Student: The target is a muconolactone isomerase domain-containing protein from a Planctomycetota bacterium.

Target sequence: MLFLLEVEVEHPPSGSMVKFLERVVQEWDAFQRLQDRGKILAGGKLSGRRGAAAILQVRGPEDADLLVASLPLFPHFTRISLTPLVDAEEARGNARRLLAVARRMQPDAPSESPSSQERG

Starting minibinder: SNEEPIRAFVQFAVGLLRRRGKTDQEIYDRILEVLFDPGVLGPESEEERRELEALIRRIFEEVKNE

Tutor: Every structure and every change in binding here comes from computation, not measurement.

Student: I only have budget for mutations that improve binding. Does R20L qualify?

Tutor: It doesn't; predicted binding goes down. Arg20, on the binder's first helix, rests against the target's Glu62 and forms a salt bridge with it. Leucine keeps the contact but has no charge, so losing the bridge is the likely cost.

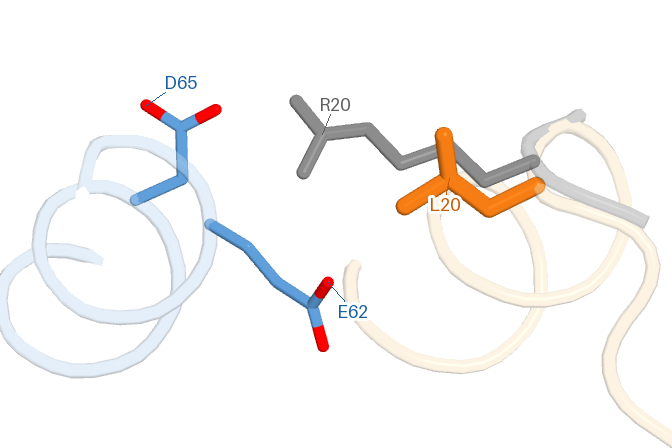
R20L beside target Glu62 and Asp65, with the old side chain gray, the new one orange and target residues blue. Dashes in these pictures mark polar contacts in a single prediction; the discussion ignores those that don't recur across predictions.

Student: Could you help me understand how G39Y affects recognition of the target?

Tutor: Predicted recognition suffers. The binder's loop residue Gly39 only grazes target Ala30, Arg33, Leu34 and Arg37. With tyrosine, no reliable pose emerges. Perhaps the ring has no room, or the loop needs glycine's flexibility.

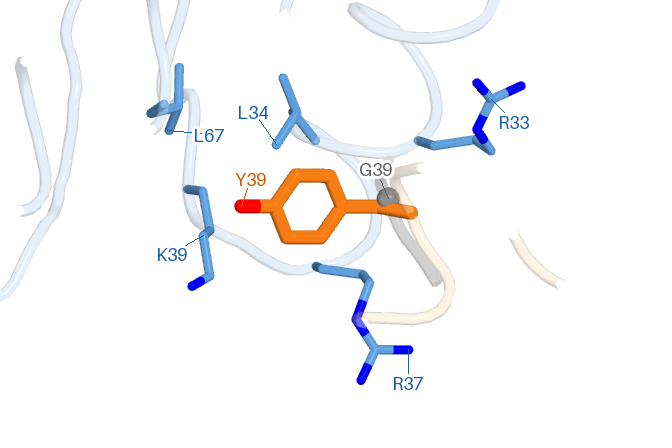
G39Y with target Arg33, Leu34, Arg37, Lys39 and Leu67.

Student: Is F9M likely to strengthen binding?

Tutor: Yes, by a large predicted margin. Phe9, on the first helix, lies against target Leu66, Ala69 and Ser70. Methionine keeps Ala69 and Ser70, while the binder's Ala8 gains contact with target Phe74. A slimmer, flexible side chain may let the helix settle better. F9M enters the working design.

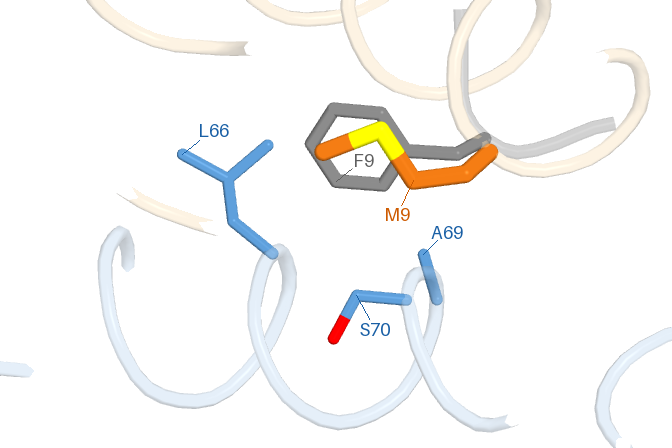
F9M with target Leu66, Ala69 and Ser70.

Student: Does R30K earn a place in my budget?

Tutor: No, modelled binding drops. Arg30, on the binder's second helix, forms salt bridges with target Glu62 and Asp63. Lysine keeps the Asp63 bridge, still touches target Leu66 and still sits near the like charge of target Arg59, but loses Glu62. Arginine's broader charged tip seems better at spanning both acids.

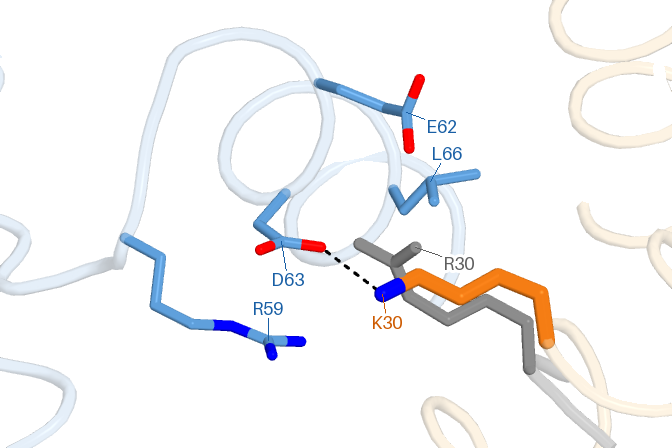
R30K with target Arg59, Glu62, Asp63 and Leu66.

Student: What does M9Q do to recognition?

Tutor: It suffers badly in the prediction. Met9 nestles against target Ala69 and Ser70, whereas the glutamine variant has no dependable placement. The side chains are similar in size, so a polar amide probably suits this largely nonpolar spot poorly.

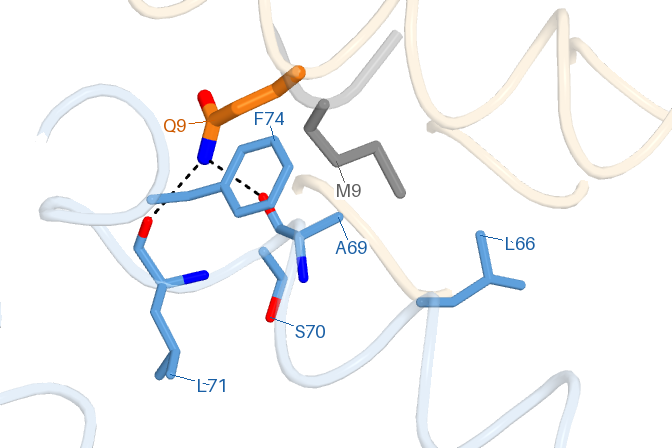
M9Q with target Leu66, Ala69, Ser70, Leu71 and Phe74.

Student: Is L17I likely to tighten binding?

Tutor: No, it probably weakens it greatly. Leu17, on the first helix, leans on target Glu62. Isoleucine touches target Leu66 instead, and the binder's Phe12 loses its own contact with Leu66. Branching next to the backbone may disturb how this helix fits.

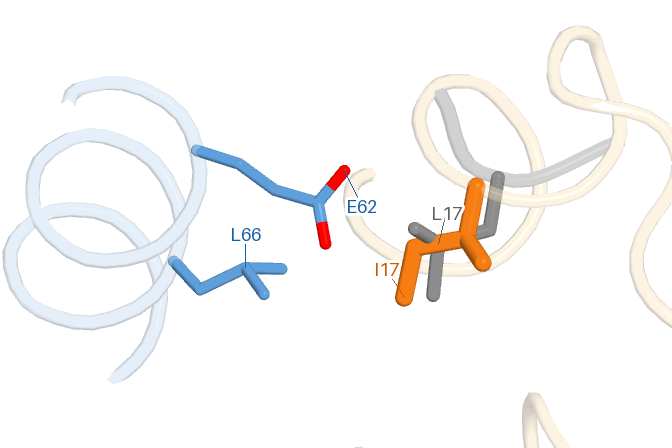
L17I with target Glu62 and Leu66.

Student: Is Q11R worth paying for?

Tutor: No, predicted binding is flat. Neither glutamine nor arginine at this first-helix position keeps steady contact with the target, so the new charge apparently finds no partner. Gln11 stays.

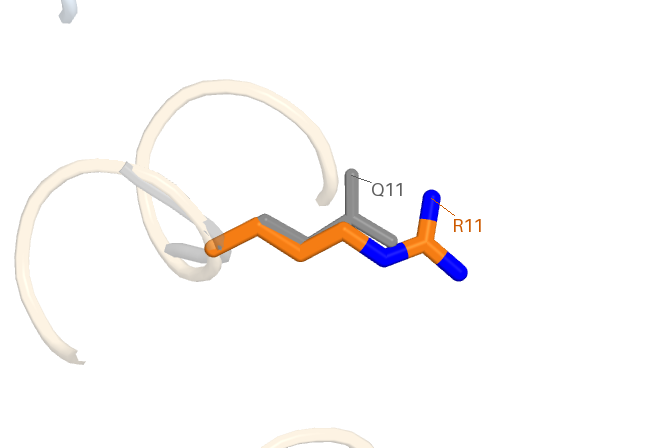
Q11R, with no target residue near enough to draw.

Student: I wonder how M9L affects recognition.

Tutor: Computed recognition declines. Leucine meets target Ala69 and Ser70 just as methionine does, so the contacts don't explain it. With phenylalanine and glutamine also behind, I infer that the site favors a side chain that is both nonpolar and unbranched.

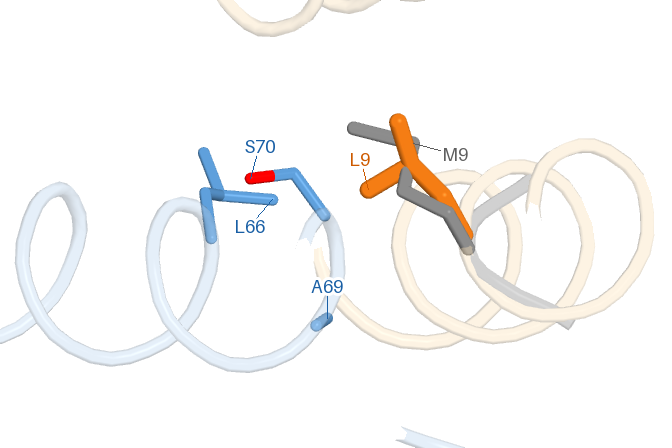
M9L with target Leu66, Ala69 and Ser70.

Student: Should I expect stronger binding from L41V?

Tutor: No, it is predicted to be weaker. Either residue at this binder loop position only brushes target Arg33, and the binder's Glu4 even gains packing against target Arg23. The contacts leave this result unexplained.

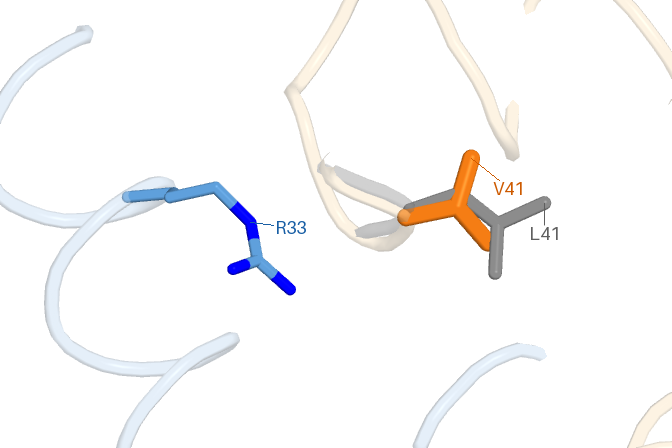
L41V with target Arg33.

Student: Does F12R qualify for my budget?

Tutor: It doesn't; predicted binding falls steeply. Phe12, on the first helix, covers target Asp65, Leu66, Ala69 and Phe74. Arginine forms a salt bridge with Asp65 and keeps Ala69, but gives up Leu66 and Phe74. The charge pair seems a poor trade for that hydrophobic contact.

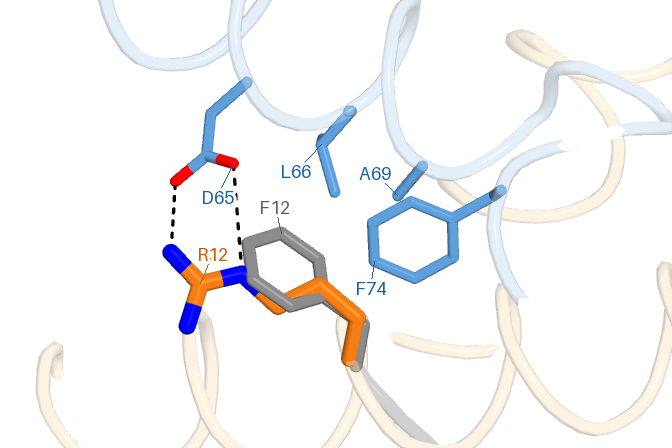
F12R with target Asp65, Leu66, Ala69 and Phe74.

Student: Can you explain the effect of V40Q on recognition?

Tutor: Modelled recognition worsens. Val40, in the binder's loop, sits against target Leu34 and Ser70, with a backbone hydrogen bond to target Arg33. Glutamine keeps that bond, adds one to Ser70's backbone and reaches target Leu71 and Pro72. However, it leaves Leu34, and the binder's Glu33 loses its salt bridge to target Arg59. Those losses may outweigh the gains.

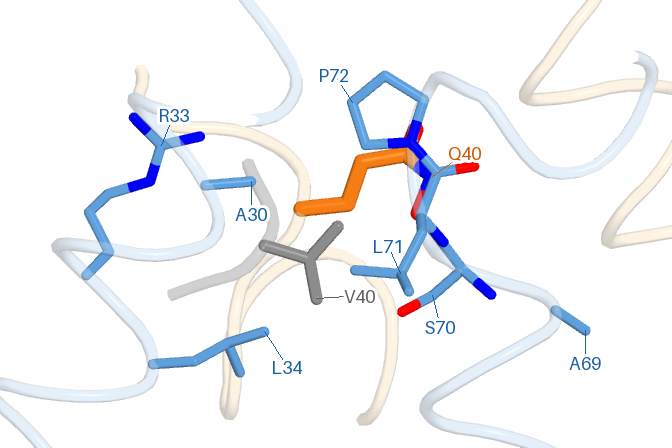
V40Q with target Ala30, Arg33, Leu34, Ala69, Ser70, Leu71 and Pro72.

Student: Is A13G likely to strengthen binding?

Tutor: No, it probably weakens it sharply. Like glycine, the binder's Ala13 hardly reaches target Leu66, but the mutation has wider effects. Binder Phe12 loses Leu66, Arg20 stops packing against target Glu62, and Glu33 loses its bridge to target Arg59. Glycine tends to destabilize helices, so it may loosen the first helix here.

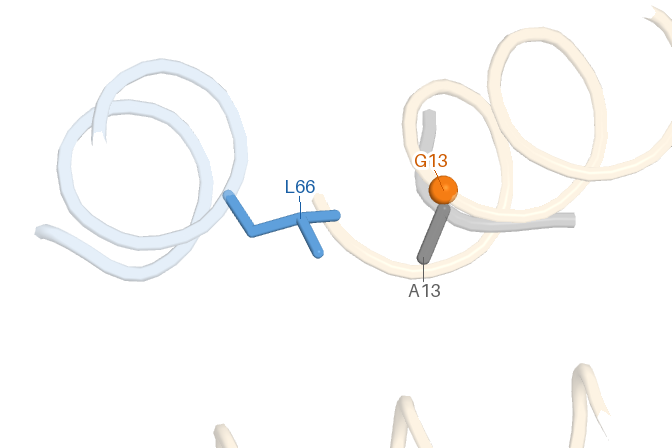
A13G with target Leu66.

Student: Would F12M be money well spent?

Tutor: No, expected binding drops a long way. Methionine replaces the ring lying across target Asp65, Leu66, Ala69 and Phe74, and the binder's position becomes uncertain. Taken with arginine, this suggests that position 12 needs a broad aromatic surface.

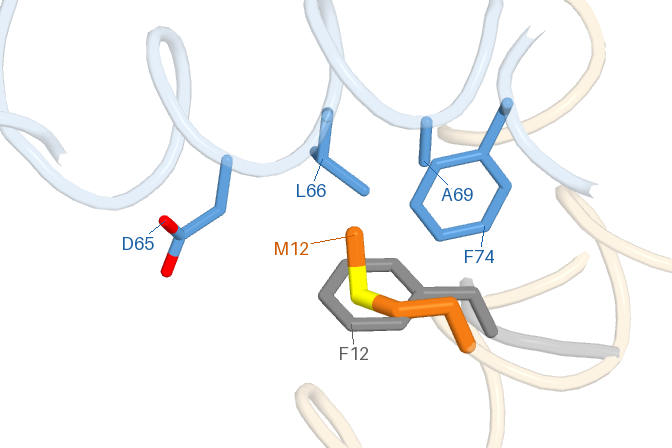
F12M with target Asp65, Leu66, Ala69 and Phe74.

Student: How does G42D change recognition?

Tutor: Predicted recognition improves. Gly42, in the binder's loop, scarcely meets target Arg33. Aspartate lies against it and forms a salt bridge, while the binder's Pro38 gains a backbone hydrogen bond with target Lys39. An acid plausibly suits this positively charged area. G42D joins F9M in the working design.

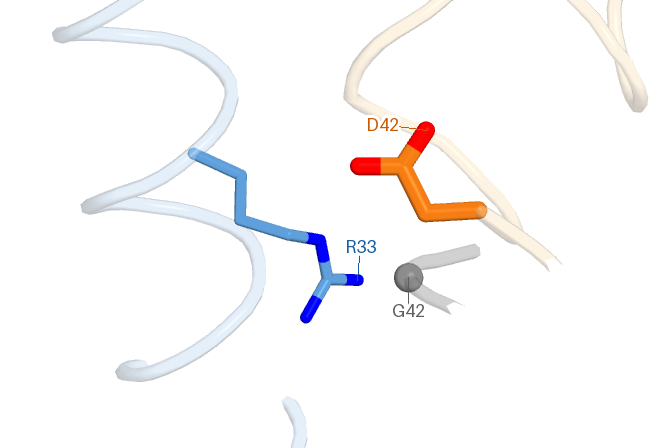
G42D with target Arg33.

Student: Is P38W likely to give tighter binding?

Tutor: Yes, the prediction favors it. Pro38, at the end of the second helix, touches target Arg37 and has that backbone bond with Lys39. Tryptophan instead spreads over target Lys39, Asp63 and Leu67, and the binder's Asp37 gains a backbone hydrogen bond with Arg37. There are costs: binder Arg30 leaves target Leu66, and the salt bridges from Asp37 to Lys39 and from Asp42 to target Arg33 disappear. The ring's broad contact seems to more than compensate, and the working design takes P38W.

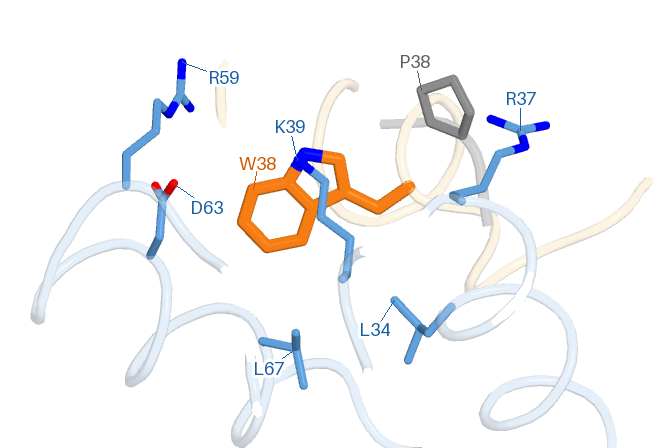
P38W with target Leu34, Arg37, Lys39, Arg59, Asp63 and Leu67.

Student: Does S1Q make my budget?

Tutor: It doesn't; computed binding is about level. Ser1, at the binder's tip, has a backbone hydrogen bond with target Arg23, which glutamine only skims. Chain ends are often mobile, so that bond may count for little. Ser1 stays.

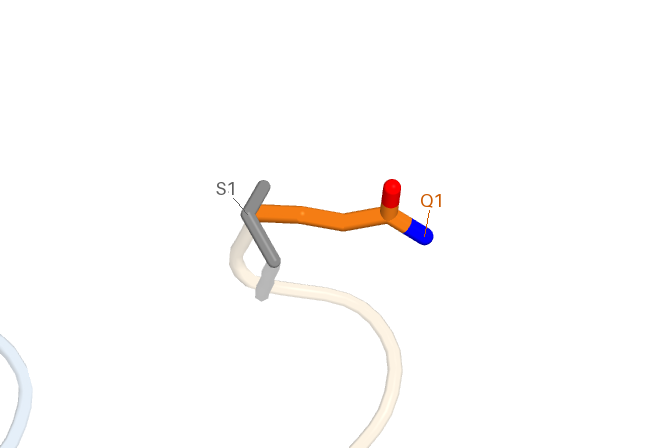
S1Q, with no target residue near enough to draw.

Student: Which design comes out best overall?

Tutor: The one carrying F9M, G42D and P38W. It is predicted to bind far better than the starting design, with a confidently modelled interface.

Final sequence: SNEEPIRAMVQFAVGLLRRRGKTDQEIYDRILEVLFDWGVLDPESEEERRELEALIRRIFEEVKNE

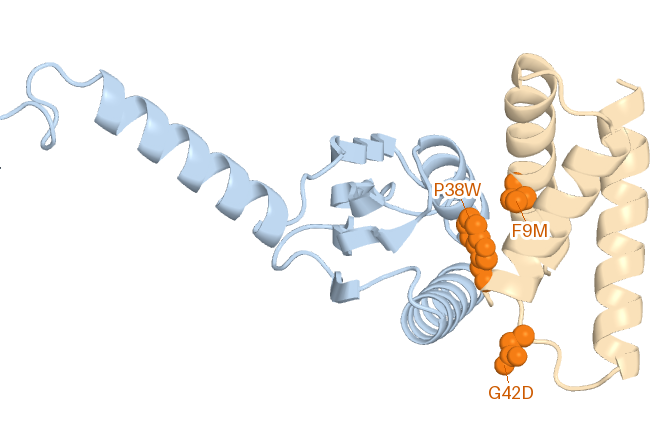
The whole final complex, with the target pale blue, the binder pale orange and the side chains that differ from the start as orange spheres.

Student: So what does this target want from a binder?

Tutor: The predictions favor nonpolar packing from the binder's first helix onto the target surface around Leu66, Ala69, Ser70 and Phe74. That means flexible methionine at 9 and aromatic phenylalanine at 12, supported by alanine at 13 and leucine at 17. Alongside, they favor arginine at binder position 20 for target Glu62, and at 30 for both Glu62 and Asp63.

Where the second helix runs into the loop, they favor a large ring at 38, glycine at 39, compact nonpolar valine at 40, leucine at 41, and aspartate at 42 against target Arg33. Binder positions 1 and 11 look indifferent to the mutations tried.

They argue against a polar side chain at 9, losing the ring at 12, glycine at 13, branching near the backbone at 17, replacing either arginine, and bulk at 39. They also discourage trading hydrophobic packing at 12 or 40 for a new salt bridge or hydrogen bond.